The surface that this nanobody covers on cytochrome b562 from Roseobacteraceae is mostly helical, with a short stretch of loop alongside. It is rich in glutamates, which lie among small nonpolar residues such as valine and alanine.

The target sequence is: MKHSVKILTTAMAIVLGCLTQAKAEEGVSHYEALPSETLAEAVENFVTYNNKVQEVLARETLSVADMEEIHQFTYTLETALAKINEELGALPVVLEEVHLASESDNPARLRAVAEVYLEQAEVLDR

The starting nanobody is: QVQLQESGGGLVQAGGSLRLSCAVSGITVSESRLYWYRQAPGKQRELVAIISRKGGAFYADSAKGRFTISRDNTKNTVYLQMDNLKPEDTAVYYCNAYYDGRRYWGQGTQVTVSS

Modelled complex:
């Protein structure tokens, strides 16, 4: 009688602890990020996942689980934002050169850098 | 598969020259927007030069008058000629191409300029 009760209690505690650990690790790894391989994908993911954050924040209170949902969303948001910055990163420096060239007495310089700028800006075309 | 492979880096004395090459496969350099970036230790990656499909070029202030971006469409290769090198040019140099809505990076080549 005594041995059976102790064994059963120990087995239940061990199984429960293992399942909760495995589920937590598996869940985090499974939901970390959607890829953003193009600018269009990145903008779509950025908008969609910001809307998901807004939905969580609209809840009456924020539980630990609610905060973990937002934490998971930030992985997709970080990837999307990094892609947006990558695709748009050259625009400010090239545009500044267009600005400076437009103030110079050098039309050929202006034409050359403006062509580069306009080509760079095409990443925003649909 | 698209691949960009840089070569031509190494150790050079200040005032010297190096020519970097970027061998491109899987896409056509003549139809690509082509870039050189660099990243010095502890710094963010920065744009060095751009060559447009039409042949227009942009150079960062640090590169103007010393560096020349070019391409050879027959060899499907992009070049960066670096002249009058300075210790502040020490960095890993990356080739980059934008083609058909996608951006591709090489693994980089180290350039070290000693004083």
């Amino acid at each position: 009688m005594k041995h059976s009760v102790k064994i059963l209690t120990t087995a239940m505690a061990i199984v429960l602890g293992c399942l909760t650990q495995a589920k937590a690790e598996e869940g985090v790894s499974h939901y970390e990020a959607l890829p953003s391989e193009t600018l269009a994908e990145a903008v779509e993911n950025f908008v969609t996942y910001n809307n998901k954050v807004q939905e969580v924040l609209a809840r009456e209170t924020l539980s630990v689980a609610d905060m973990e949902e937002i934490h998971q969303f930030t992985y997709t948001l970080e990837t999307a934002l990094a892609k947006i910055n990558e695709e748009l990163g050259a625009l400010p420096v090239v545009l500044e050169e267009v600005h400076l060239a437009s103030e110079s007495d050098n039309p050929a310089r202006l034409r050359a850098v403006a062509e580069v700028y306009l080509e760079q800006a095409e990443v925003l075309d649909r | 598969q698209v691949q960009l492979q840089e070569s031509g880096g190494g150790l050079v004395q200040a005032g010297g020259s190096l020519r970097l090459s970027c061998a491109v496969s899987g896409i056509t350099v003549s139809e690509s927007r082509l870039y050189w970036y660099r990243q010095a230790p502890g710094k963010q990656r920065e744009l060095v030069a751009i060559i447009s499909r039409k042949g227009g070029a942009f150079y960062a202030d640090s590169a103007k008058g010393r560096f020349t971006i070019s391409r050879d469409n027959t060899k499907n290769t992009v070049y960066l000629q670096m002249d009058n090198l300075k210790p502040e040019d020490t960095a890993v140099y990356y080739c980059n191409a934008y083609y058909d809505g996608r951006r591709y990076w090489g693994q980089g080549t180290q350039v070290t300029v000693s004083s």

All structures and effects on binding described here are computed rather than measured. Residues are numbered sequentially along each chain, without an antibody numbering scheme. Each round mutates the current lead, which at first is the starting design.

Round 1 combines A57T in CDR2 with R103N in CDR3, and the pair ranks lower. The binder's Arg103 rests against target Glu86 and forms a salt bridge with Glu87, whereas the shorter, neutral asparagine offers only a hydrogen bond to Glu87. Position 57 merely grazes the target before and after. Binder Ser52 and Phe58 gain some packing, evidently too little to compensate. The lost salt bridge is a plausible cause, although the two mutations are not separated.

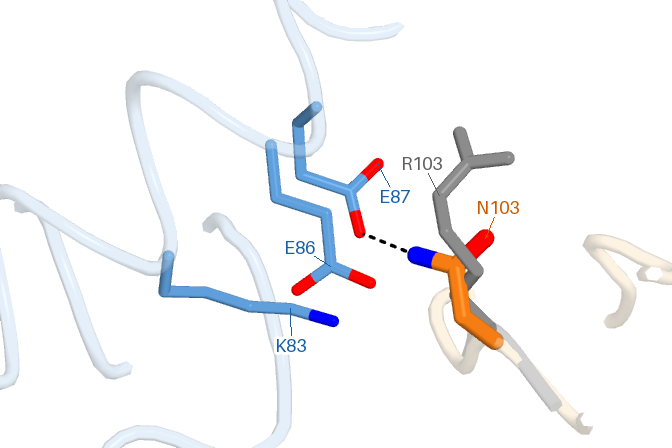
R103N is shown with the old side chain in gray, the new one in orange, and target Lys83, Glu86 and Glu87 in blue. Only one of the repeated predictions is pictured each time, with dashes for its possible hydrogen bonds; the text goes by what most predictions agree on, which may be fewer bonds.

In round 2, I50M in CDR2 is predicted to destabilize the complex. Isoleucine lies against target Val116 and Gln120, and methionine keeps those contacts while also reaching Val94. The contacts do not explain the decline, though holding a flexible side chain in place may cost more than seating a stiffer, branched one.

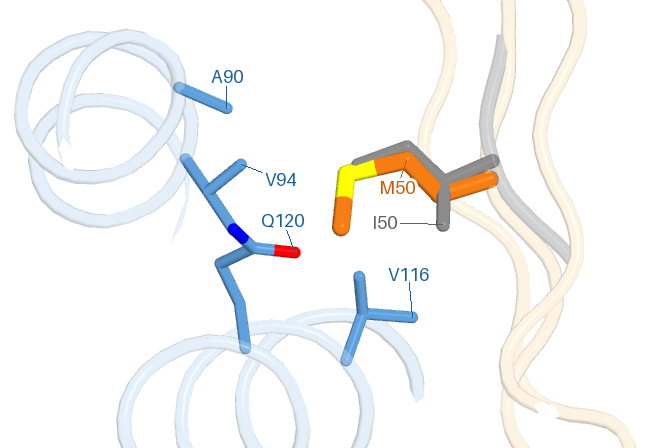
I50M appears with target Ala90, Val94, Val116 and Gln120.

Round 3 tries F58H in CDR2, which is strongly disfavored by the calculation. Phenylalanine covers target Val93, Val94 and Glu97, while the histidine variant cannot be placed reliably on the target. A smaller, more polar ring is probably a poor partner for the nonpolar valines.

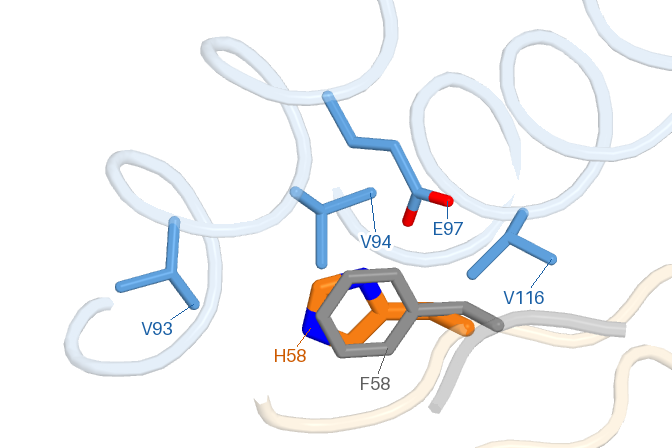
F58H is drawn with target Val93, Val94, Glu97 and Val116.

The CDR3 mutation R102Y, in round 4, is predicted to stabilize the complex. Arginine forms a salt bridge with Glu37 and touches Thr38 in the target's loop, and tyrosine gives up the charge pair to lie against both. A broad ring may suit this loop better because salt bridges open to water often contribute little. This variant becomes the current lead.

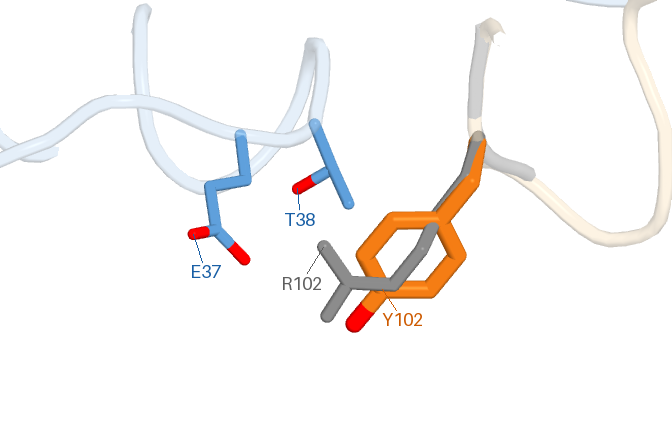
R102Y is shown beside target Glu37 and Thr38.

With R33E in CDR1, the mutation of round 5, predicted affinity is far lower. Arg33 lies along target Glu119, hydrogen-bonds to its backbone, and pairs with the charges of Glu119 and Glu122. The variant yields no dependable binding geometry. The likely reason is that glutamate brings repulsion to an acidic patch where arginine supplies attraction.

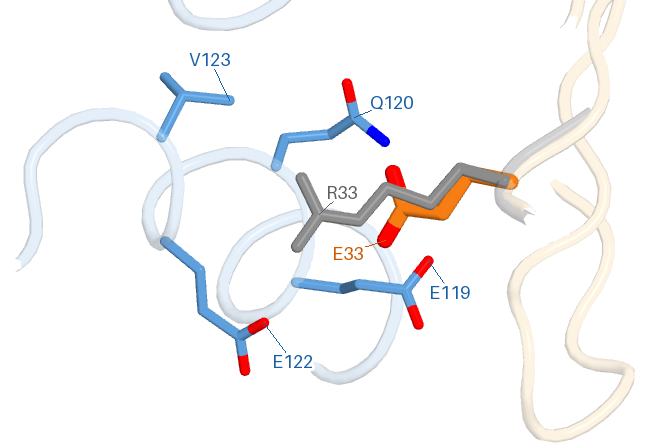
R33E is overlaid on the earlier design's pose, with target Glu119, Gln120, Glu122 and Val123.

Round 6 introduces R103H, and the design ranks much lower. Like asparagine, histidine hydrogen-bonds to target Glu87 but lacks arginine's salt bridge and its packing against Glu86. The binder's Trp105 also loses its hydrogen bond to Glu86. Since histidine is shorter and mostly uncharged at neutral pH, the result suggests that this site needs reach and positive charge.

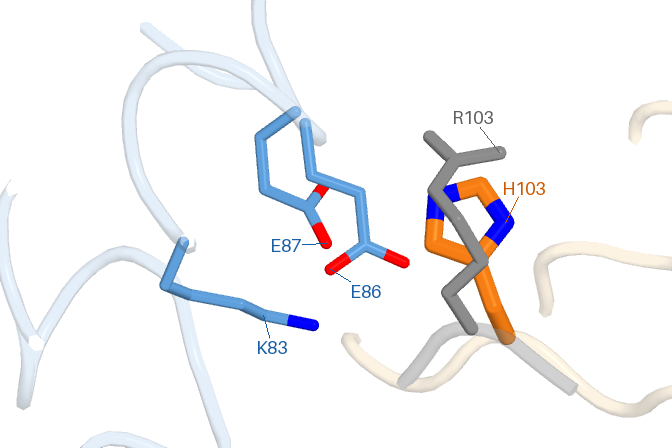
R103H appears with target Lys83, Glu86 and Glu87.

Y35D in CDR1 and R103P arrive together in round 7 and are expected to hurt severely. In the current lead, Tyr35 packs against and hydrogen-bonds to target Gln120, while Arg103 engages Glu86 and Glu87. The variant's placement is too uncertain to assign contacts. Aspartate adds negative charge near an acidic surface, and proline removes a positive charge and constrains the backbone, so either or both could be responsible.

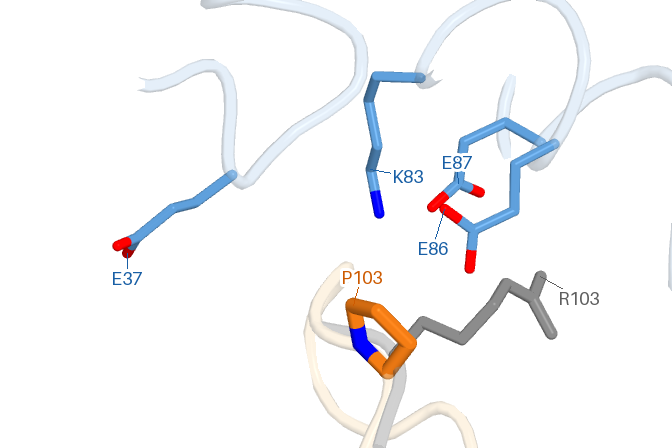
R103P is drawn with target Glu37, Lys83, Glu86 and Glu87.

Round 8 pairs R53T in CDR2 with G101D in CDR3, a combination favored by the calculation. Threonine loses arginine's salt bridges to target Glu119 and Glu122, but it keeps the packing and backbone hydrogen bond to Glu119 and adds a side-chain hydrogen bond there. Residue 101 only brushes target Glu37 and Thr38 in either form, and binder Trp105 loses its hydrogen bond to Glu86. These contacts do not readily explain the gain, and this round cannot assign it to either mutation. Both are carried forward.

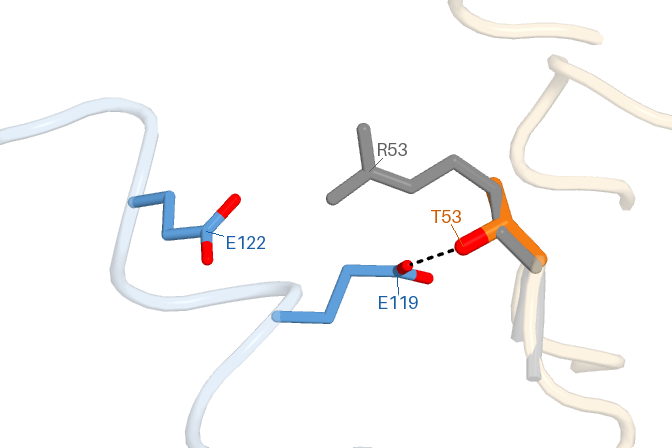
R53T is shown with target Glu119 and Glu122.

In round 9, G56N in CDR2 ranks higher. Glycine makes only glancing contact with target Ala112, Glu115 and Val116, whereas asparagine settles against Ala112 and hydrogen-bonds to Glu115. Its amide appears to fill unused space while giving the carboxylate a hydrogen-bond donor. The mutation joins the current lead.

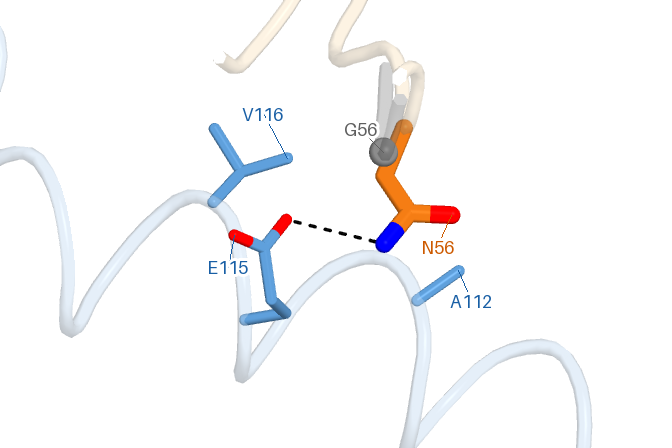
G56N appears with target Ala112, Glu115 and Val116.

Round 10 tests A57L, and predicted affinity is essentially unchanged. Alanine scarcely reaches target Val116, and the leucine variant makes a backbone hydrogen bond to target Arg109 without packing its larger side chain. Elsewhere, binder Asn56 gains packing against Glu115, while binder Asp61 comes near the like charge of target Glu97. These changes may be minor or may cancel, and Ala57 stays.

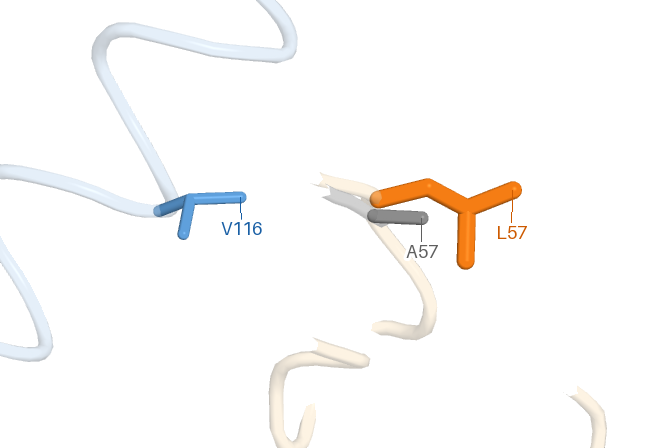
A57L is drawn beside target Val116.

A57Y, in round 11, ranks about level with the current lead. The faint contact with target Val116 again gives way to a backbone hydrogen bond to Arg109. Two quite different large residues make little difference, which suggests that this side chain lies largely outside the interface. Alanine is retained.

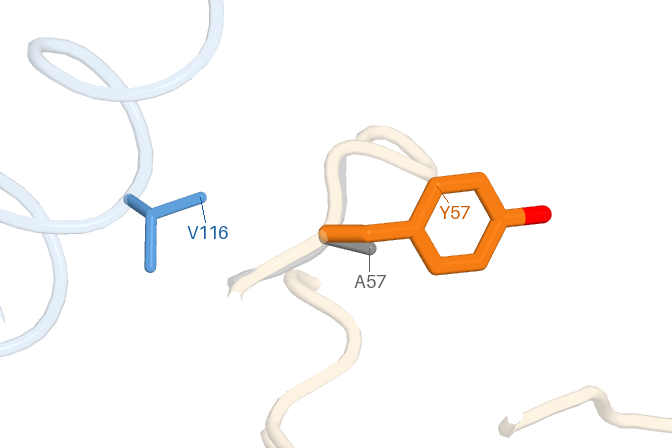
A57Y is shown beside target Val116.

Round 12 makes Y98F in CDR3, which is expected neither to help nor to hurt. Tyrosine contacts target Val123, whereas phenylalanine lies against Glu87, and binder Asp61 again approaches Glu97. The hydroxyl seems dispensable, but with no predicted gain the current lead keeps Tyr98.

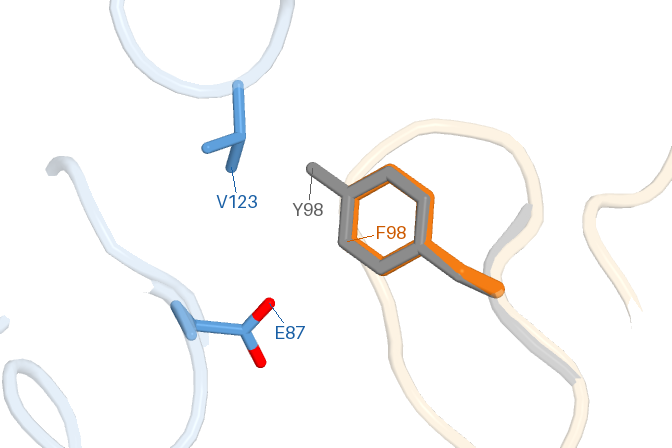
Y98F appears with target Glu87 and Val123, the old binder overlaid on the new pose.

In round 13, S52R in CDR2 is predicted to destabilize the complex greatly. Serine hydrogen-bonds to target Glu115, and with arginine no trustworthy arrangement of the two proteins emerges. A positive charge might seem suited to the nearby glutamates, but there is probably too little room for so long a side chain.

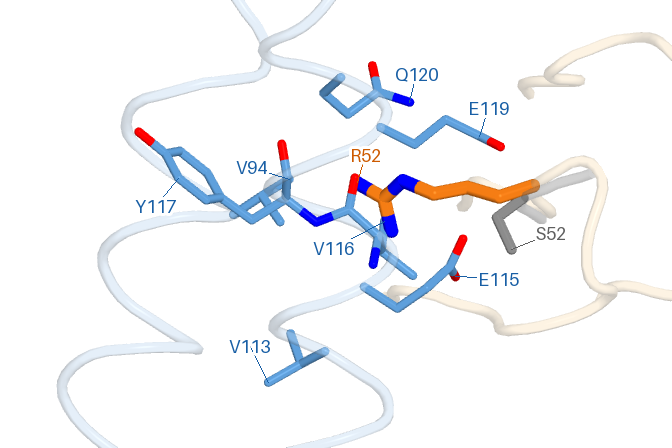
S52R is overlaid on the earlier design's pose, with target Val94, Val113, Glu115, Val116, Tyr117, Glu119 and Gln120.

Round 14 combines R33V with S52Y and is heavily disfavored by the calculation. Valine cannot reproduce Arg33's salt bridge to target Glu122 or its hydrogen bond to the Glu119 backbone, and tyrosine puts a bulky ring where serine meets Glu115. The new contacts cannot be modelled reliably. Both positions are sensitive when mutated singly, so either change could account for the drop.

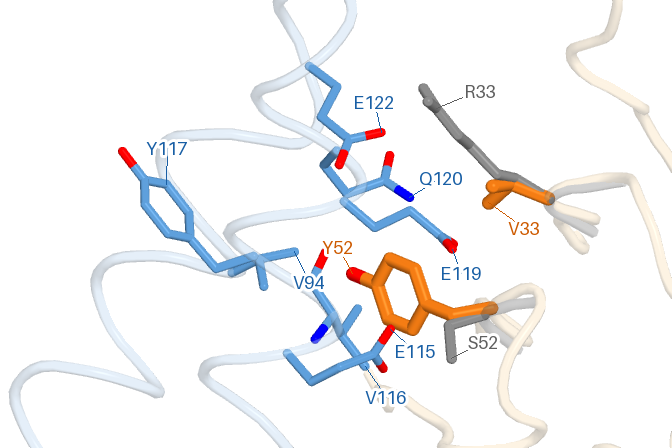
S52Y and R33V are overlaid on the earlier design's pose, with target Val94, Glu115, Val116, Tyr117, Glu119, Gln120 and Glu122.

The reversion T53R, in round 15, leaves predicted affinity about the same. Arginine regains its salt bridges to target Glu119 and Glu122 in place of threonine's side-chain hydrogen bond. Meanwhile, binder Asp61 nears Glu97 and binder Trp105 loses its packing against Glu86. The tie hints that G101D contributes to the gain in round 8, although Asn56 is now present and the comparison is indirect. Thr53 remains.

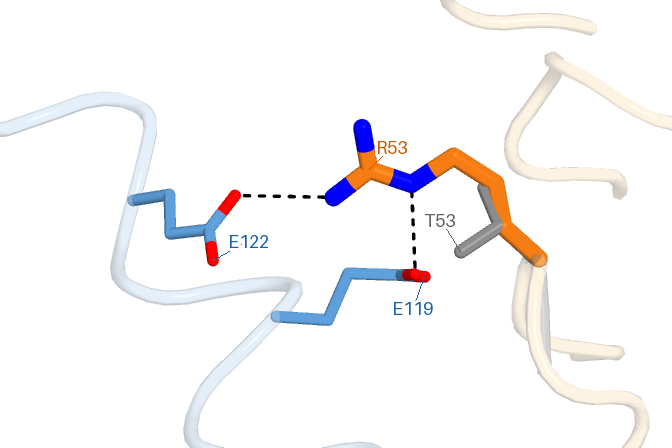
T53R is drawn with target Glu119 and Glu122.

Round 16 tries T53I, which ranks on a par with the current lead. Isoleucine lacks threonine's hydroxyl bond to target Glu119 but preserves the packing and backbone hydrogen bond. Arginine, threonine and isoleucine all share those contacts, which may matter more here than charge or polarity. The mutation is not adopted.

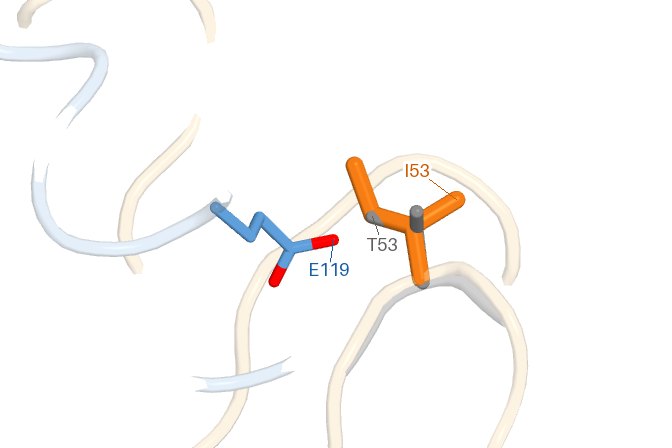
T53I is shown beside target Glu119.

The best design overall is the one from round 9, carrying R53T, G56N, G101D and R102Y. It ranks far higher than the starting nanobody, and its interface is predicted with confidence.

Its sequence is: QVQLQESGGGLVQAGGSLRLSCAVSGITVSESRLYWYRQAPGKQRELVAIISTKGNAFYADSAKGRFTISRDNTKNTVYLQMDNLKPEDTAVYYCNAYYDDYRYWGQGTQVTVSS

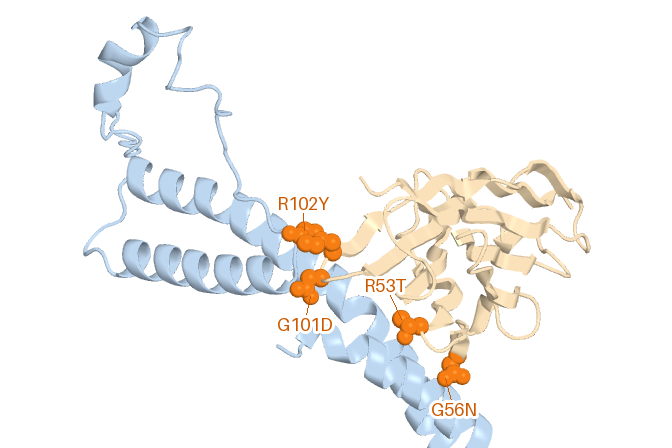
The whole final complex has the target in pale blue, the binder in pale orange, and the side chains that differ from the start as orange spheres.

Against this target, the predictions favor a binder that meets the acidic helices with arginine at position 33, facing Glu119 and Glu122, and at position 103, facing Glu86 and Glu87. Over the target's valines they favor the nonpolar Phe58 and Ile50. Near target Glu115 they prefer compact hydrogen-bonding residues, Ser52 and Asn56, and at the target's loop they prefer tyrosine to arginine at position 102. Binder Tyr35, against Gln120, and Asp101 are reasonable to keep, though neither is tested alone. Positions 53 and 57 accept varied side chains, and position 98 accepts either aromatic ring tried.

The changes to avoid, by the same predictions, are removing or reversing the charge at 33 or 103, adding bulk at 52, and placing a polar ring at 58 or methionine at 50. Positive charge is expected to help on this acidic surface only where its position and size suit the site.